User: The target is a DUF3363 domain-containing protein from Hyphomonadaceae.

Target sequence: MRLEELRRAAAGETNQSGRKYAALETGERFEGVFERTADLAQGRMAIIANEKAFAMVPWRPDLERQRGRSLVIEARERGISWTLPGGRQRGIGR

Starting antibody Fv: VH: EVQLQQSGPELVKPGASVKISCKASGYTFTSRSMNWMKQSPEKSLEWIGEIGNRYGGTTDNQKFKAKATLTVDKSSSTAYMQLKSLTSEDSAVYYCARGRLKYWGQGTSVTVSS VL: DIVLTQSPASLAVSLGQRATISCRASESASEDLLSYAQWYQQKPGQPPKVLIYAADFLASGVPARFSGSGSGTDFSLNIHPVEEDDIAMYFCQQDHGNIVTFGGGTKLEIK

Model: All structures and binding outcomes here are computed predictions, and none has been measured.

User: Numbering each chain sequentially, with HC for the antibody's heavy chain and LC for its light chain, what does HC G52Q + HC R100H + LC F57H do?

Model: This mutant scores far below its parent, the starting design. In the parent, HC R100 rests against target T14, G18 and R19, with a backbone hydrogen bond to G18. LC F57 covers R7, R8 and A11 on the target's helix, while HC G52 grazes target E51 and K52. The mutant has no reliable pose, and the loss cannot be assigned to any one mutation.

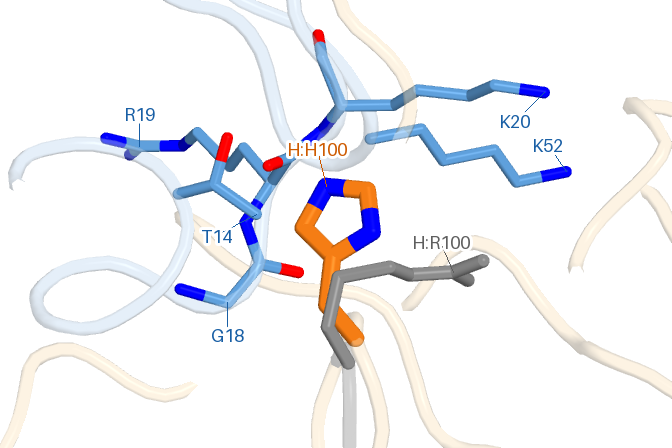
HC R100H laid onto the parent's pose, with the old side chain gray, the new one orange and target T14, G18, R19, K20 and K52 blue. Only one of the repeated predictions is pictured each time, with dashes for its possible hydrogen bonds; a bond that most other predictions lack is treated as absent in the text.

User: What about HC N53G?

Model: It is predicted to impair binding. HC N53, in CDR-H2, only brushes target E51, and the mutant cannot be placed with confidence, so contacts do not explain the result. Glycine may make the loop too flexible.

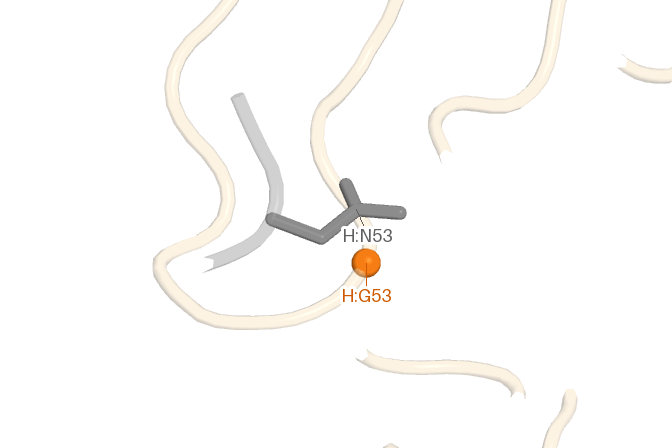
HC N53G, with no target residue near enough to be drawn.

User: How does LC A54G fare?

Model: It scores far below the parent. This CDR-L2 alanine makes only glancing contact with target R7 and A11, yet without its methyl group the binding pose becomes uncertain. It may support the loop that presents LC D56 and F57 to the helix.

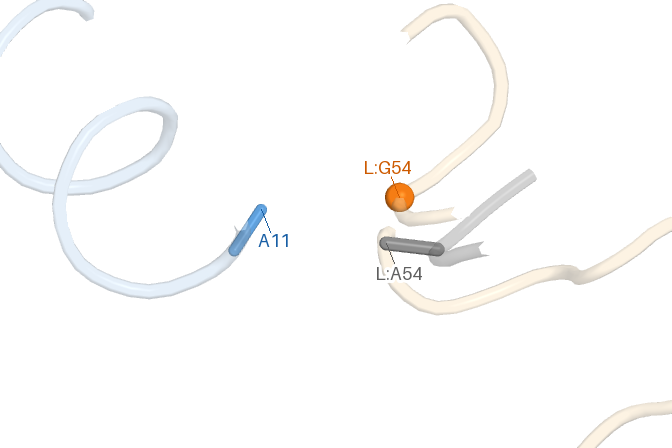
LC A54G beside target A11.

User: And HC R32Q + HC R100T?

Model: The pair is predicted to impair binding severely. In the parent, HC R32 in CDR-H1 hydrogen-bonds to the backbone of target S17 and leans on S17 and R19, while HC R100 in CDR-H3 holds target G18. Both mutations shorten side chains along this stretch, but no dependable pose emerges, and their effects cannot be separated.

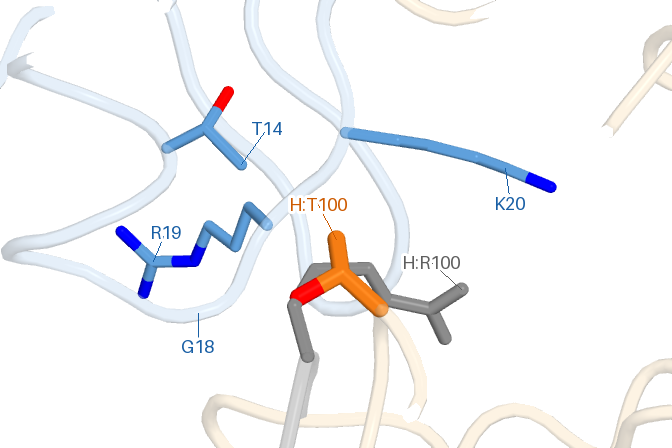
HC R100T with target T14, G18, R19 and K20.

User: What happens with HC R32H?

Model: This one is predicted to improve binding, and it becomes the parent. Histidine keeps the hydrogen bond and packing with target S17 but gives up the contact with target R19, where arginine had put two positive charges close together. A mostly neutral ring plausibly relieves that repulsion. HC Y55 also gains a backbone hydrogen bond to target E51.

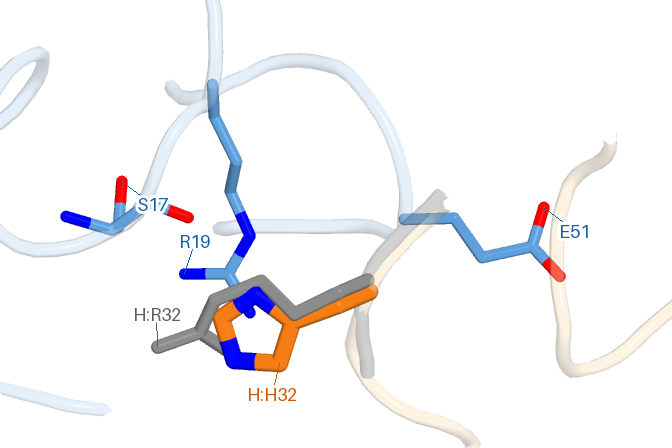
HC R32H with target S17, R19 and E51.

User: What does LC L34I do?

Model: It scores below the parent. At this CDR-L1 position, isoleucine retains leucine's packing against target R7, A10 and A11 and adds Y21, while LC D95 gains a backbone hydrogen bond to target K20. However, LC E31 loses its salt bridge to that lysine, and LC D32 leaves target A23. The different side-chain shape may shift the loop at its neighbors' expense.

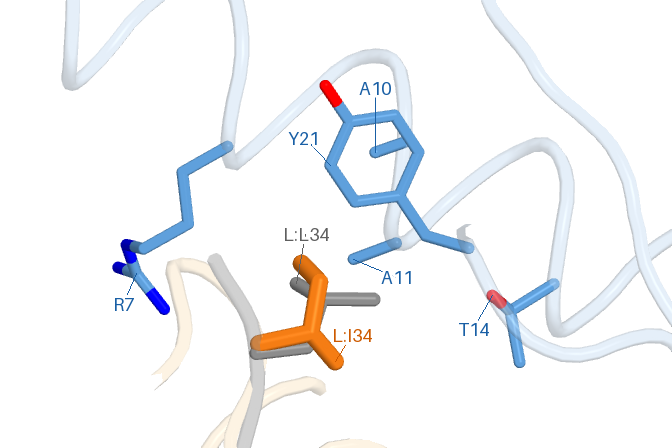
LC L34I among target R7, A10, A11, T14 and Y21.

User: How about LC F57Y?

Model: It is predicted to impair binding greatly. The parent's phenylalanine lies across target R7, R8 and A11, whereas the tyrosine mutant has no trustworthy pose. The only chemical difference is a hydroxyl, which suggests that this patch is particular about the ring's size or polarity.

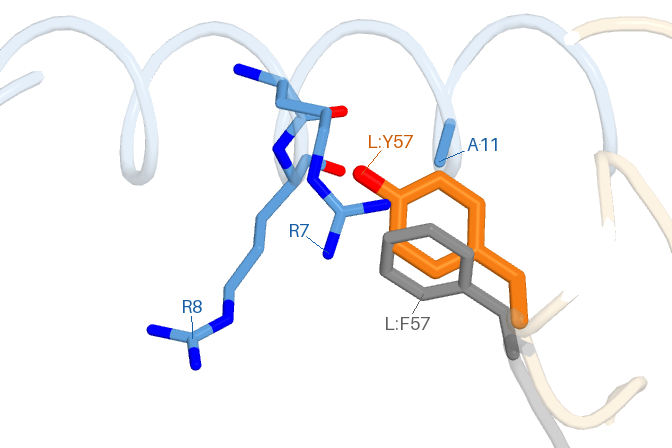
LC F57Y laid onto the parent's pose, with target R7, R8 and A11.

User: What comes of HC Y55S + HC R100F + LC S30Y?

Model: The mutant scores above the parent, and all three mutations carry forward. HC S55 keeps the backbone hydrogen bond to target E51 and adds one from its hydroxyl, a good partner for a carboxylate. HC F100 preserves the backbone bond to target G18 and the packing on T14 and G18, while trading R19 for K20. An uncharged ring may suit this basic stretch better than arginine.

LC Y30, like the serine before it, makes no lasting contact. Elsewhere, HC T59 and K102 gain hydrogen bonds to target K52 and N15 respectively, and LC E31 loses its salt bridge to target K20. No single mutation can be credited.

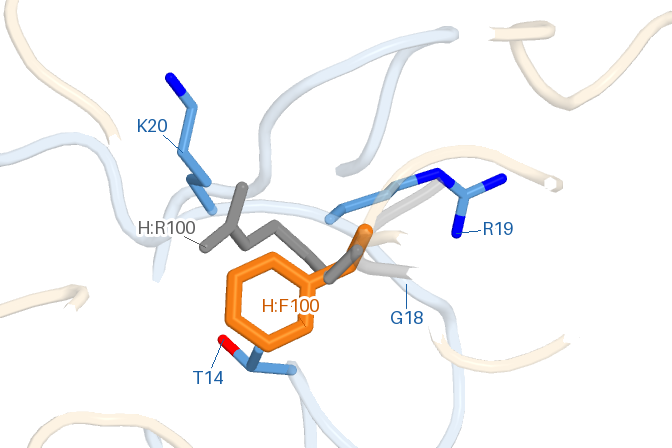
HC R100F with target T14, G18, R19 and K20.

User: And HC R54Y + LC D56Q + LC F57D?

Model: Together they score far below the parent. There, HC R54 lies against target E51 and bonds to it through the backbone, LC D56 forms a salt bridge with target R7, and LC F57 covers the helix. Glutamine cannot supply that charge, nor aspartate that nonpolar surface. Either could matter, as could the HC mutation, but the mutant's placement is too uncertain to tell.

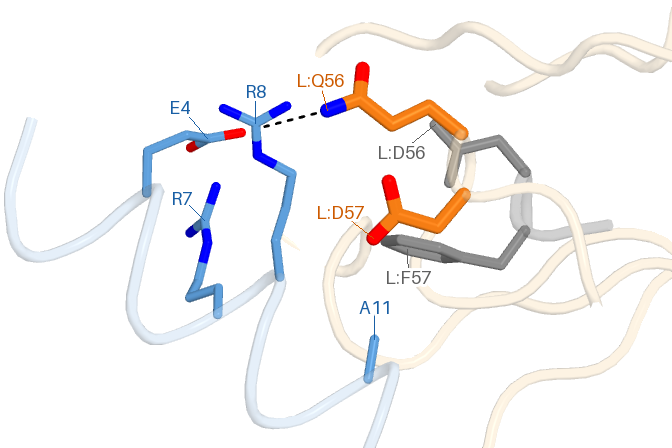
LC D56Q + LC F57D with target E4, R7, R8 and A11.

User: What is the result of HC S31P + LC F57L?

Model: They are predicted to impair binding sharply. HC P31 keeps serine's backbone hydrogen bond to target R19, but LC L57 hardly reaches target R7, R8 and A11, which phenylalanine covered. Hydrogen bonds from HC S33, F100 and K102 to the target backbone at E51, G18 and N15 also disappear. Thinner packing, a loop constrained by proline, or both could be responsible.

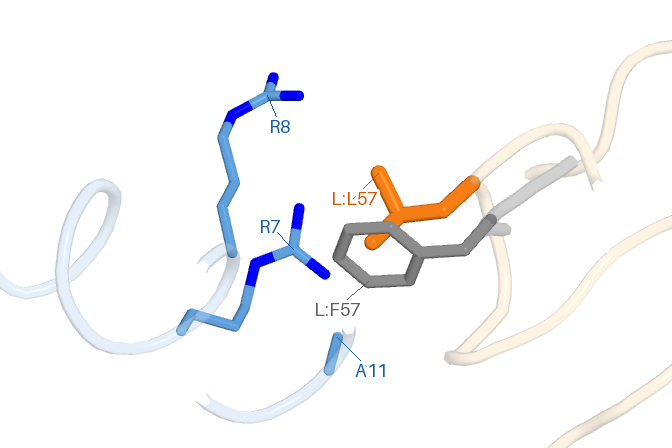
LC F57L with target R7, R8 and A11.

User: How does LC L34H compare?

Model: It scores far below the parent. Histidine exchanges leucine's packing on target R7, A10 and A11 for a hydrogen bond to the backbone of Y21. Among other shifts, HC E50 gains a salt bridge to target K20, while LC L33 leaves target L6 and LC Y36 loses its bond to target T14. The alanine-lined helix face seems to favor leucine's shape and nonpolar character.

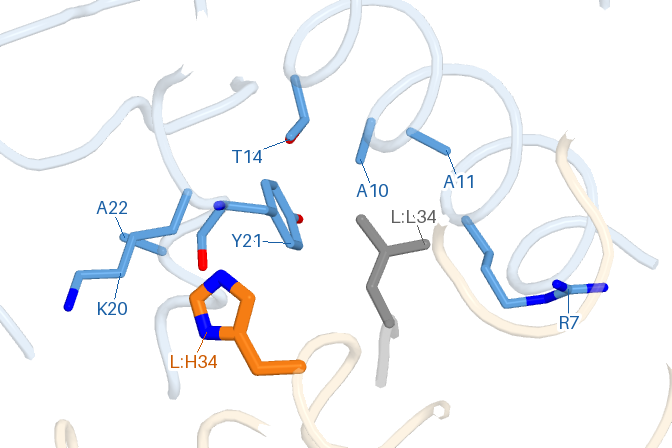
LC L34H with target R7, A10, A11, T14 and Y21.

User: What about HC G99Q + LC Y36W + LC Y53N?

Model: This combination is predicted to impair binding heavily. In the parent, HC G99 skims target G18, LC Y36 hydrogen-bonds to target T14 and the Y21 backbone, and framework residue LC Y53 rests on target A11 and N15. The mutations enlarge the first two side chains and remove the third's ring. With no credible pose, crowding and lost packing remain guesses.

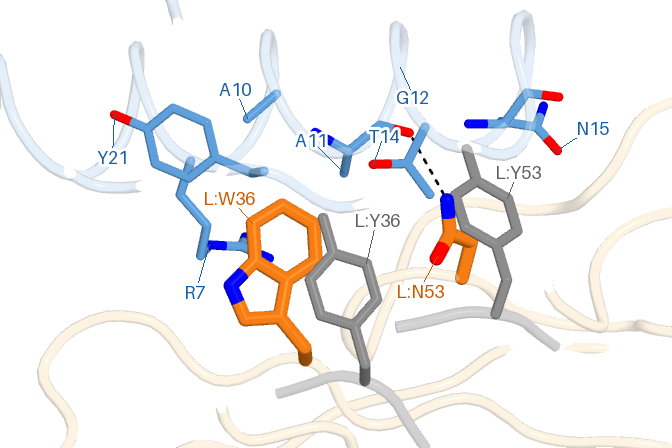
LC Y36W + LC Y53N with target R7, A11, T14, N15 and Y21.

User: What does HC N53F + HC S55P do?

Model: The pair scores below the parent. HC F53 keeps the backbone hydrogen bond that asparagine makes to target E51 in this parent. HC P55 loses serine's bonds to E51, consistent with proline having neither a hydroxyl nor a backbone NH. HC S33 gains contacts with E51, but HC H32 moves from target S17 to R19, and HC K102 loses a bond to target N15. Proline is a plausible cause, though it is not isolated.

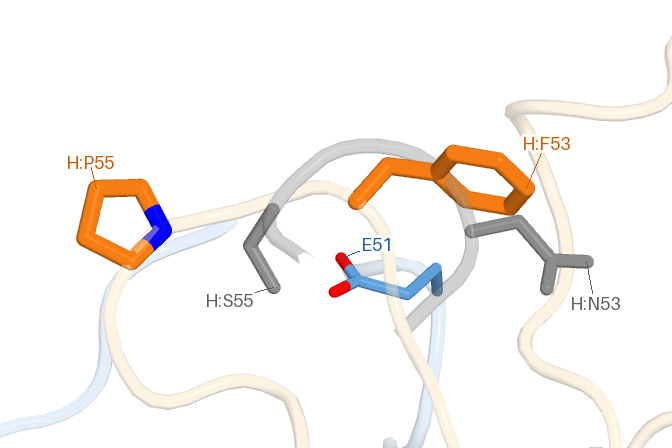
HC N53F + HC S55P near target E51, with the parent laid onto the mutant's pose.

User: And HC S55T?

Model: It is predicted to impair binding. Threonine keeps serine's hydrogen bonds to target E51 and adds packing there, and LC S60 gains a bond to target N15. Meanwhile, HC H32 and F100 lose packing on target S17 and G18 respectively. Local contacts do not explain the drop, but the added methyl may nudge the other loops.

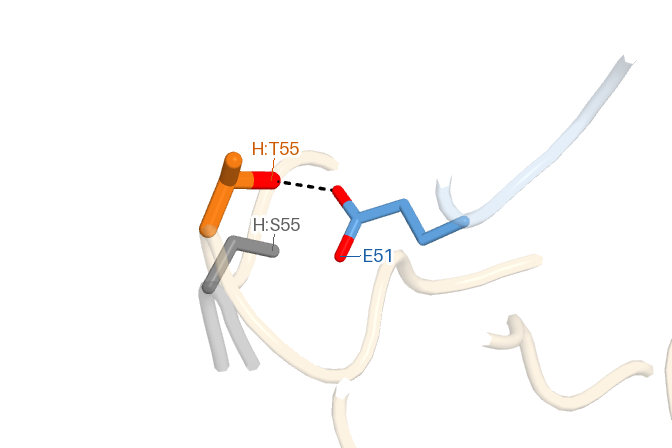
HC S55T beside target E51.

User: How does HC G99S fare?

Model: This mutant scores below the parent. Where glycine only skims target G18, serine hydrogen-bonds to its backbone. However, HC H32 loses packing on target S17, as does HC F100 on target K20. Making room for a side chain in this part of CDR-H3 may cost more than the bond returns.

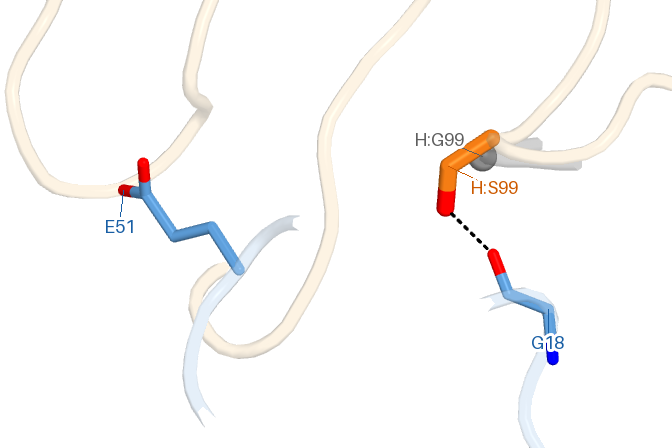
HC G99S with target G18 and E51.

User: What happens with LC Y36E?

Model: It is predicted to impair binding by a wide margin. Tyrosine packs against target T14 and K20 while hydrogen-bonding to T14 and the Y21 backbone. Glutamate might seem a natural partner for that lysine, but the mutant yields no convincing pose. The site probably needs the ring's surface and a hydroxyl that can donate a hydrogen bond.

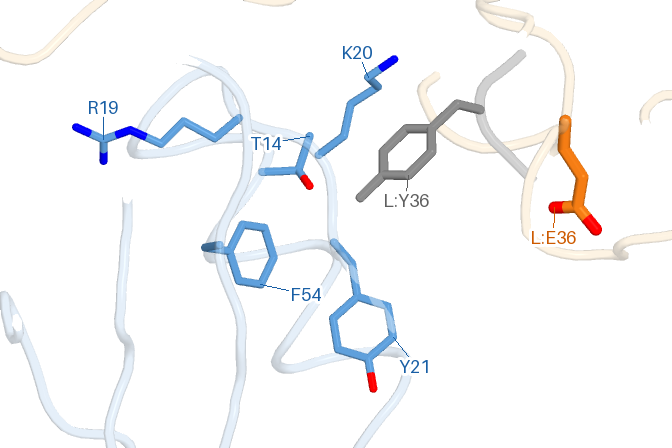
LC Y36E laid onto the parent's pose, with target T14, R19, K20, Y21 and F54.

User: How about HC R54G + LC A59Q?

Model: These are predicted to improve binding, and both join the parent. HC G54 gives up arginine's packing on target E51 but keeps the backbone hydrogen bond, although HC N53 loses its own. In CDR-L2, where alanine had no stable contact, LC Q59 reaches target N15 with a hydrogen bond. That pairing of amides may help, as may a more flexible CDR-H2, but their shares are unknown.

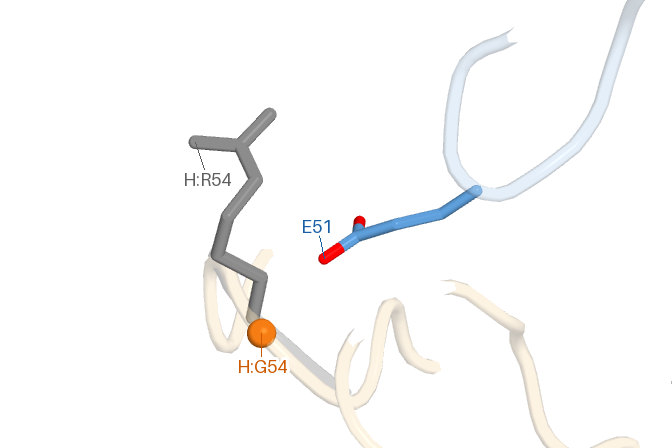
HC R54G beside target E51.

User: What does HC G52S + LC Y30F do?

Model: It scores below the parent. HC S52 hydrogen-bonds to target E51, which glycine only grazed, and neither ring at LC position 30 makes steady contact. LC E31 gains a salt bridge and LC D95 a backbone bond, both with target K20. Yet HC S33 and S55 lose hydrogen bonds to target E51, and HC F100 loses its backbone bond to target G18. A side chain at HC position 52 may disturb this network, though it never appears alone.

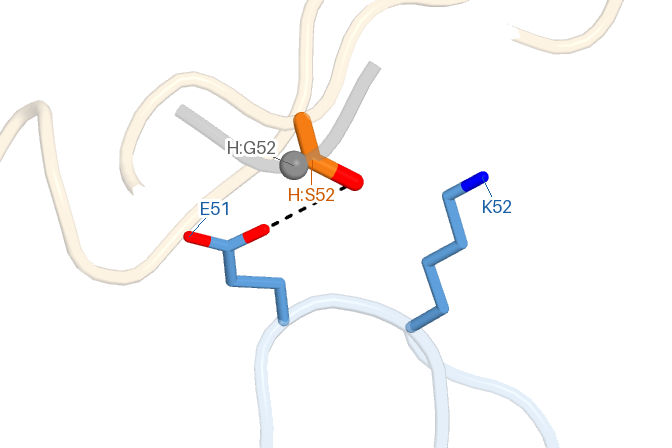
HC G52S with target E51 and K52.

User: Which design is best overall?

Model: The one carrying HC R32H + HC R54G + HC Y55S + HC R100F + LC S30Y + LC A59Q. It scores far above the starting design, and its interface is predicted with moderate confidence.

Its sequence: VH: EVQLQQSGPELVKPGASVKISCKASGYTFTSHSMNWMKQSPEKSLEWIGEIGNGSGGTTDNQKFKAKATLTVDKSSSTAYMQLKSLTSEDSAVYYCARGFLKYWGQGTSVTVSS VL: DIVLTQSPASLAVSLGQRATISCRASESAYEDLLSYAQWYQQKPGQPPKVLIYAADFLQSGVPARFSGSGSGTDFSLNIHPVEEDDIAMYFCQQDHGNIVTFGGGTKLEIK

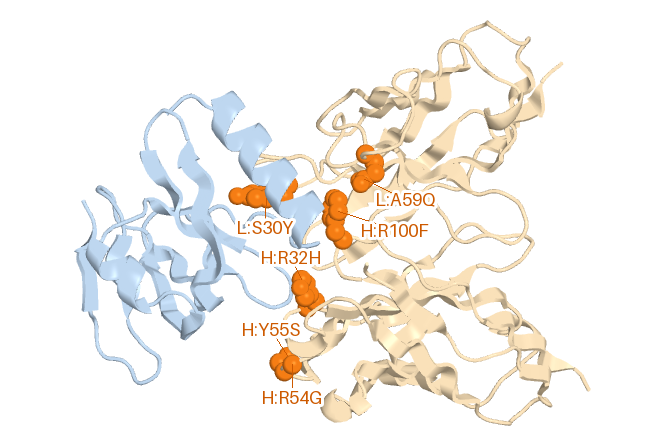
The final complex, with the target pale blue, the antibody pale orange and side chains that differ from the start as orange spheres.

User: What does this target want from a binder?

Model: Along the target's helix, the predictions favor closely fitted nonpolar side chains: LC L33 against target L3, L6 and R7, LC L34 against R7, A10 and A11, and the rings of LC Y53 and F57 around A11. Polar partners border that patch, with LC D56 pairing with target R7, and LC Q59 and HC K102 bonding to target N15.

From target T14 to Y21, they favor rings that combine packing with hydrogen bonds to the target's backbone: HC H32, HC F100 and LC Y36. Less positive charge near target R19 appears helpful, and LC D95 offers target K20 an acid. At target E51, they favor backbone bonds from HC S33, G54 and S55, plus the small hydroxyl of S55. Of the retained mutations, only HC R32H has support on its own.

The predictions argue against replacing LC L34, Y36 or F57, putting glycine at HC N53 or LC A54, and adding side chains at HC G99 or, less certainly, HC G52. Even conservative swaps can score lower, and a new hydrogen bond often fails to pay when established contacts are lost elsewhere.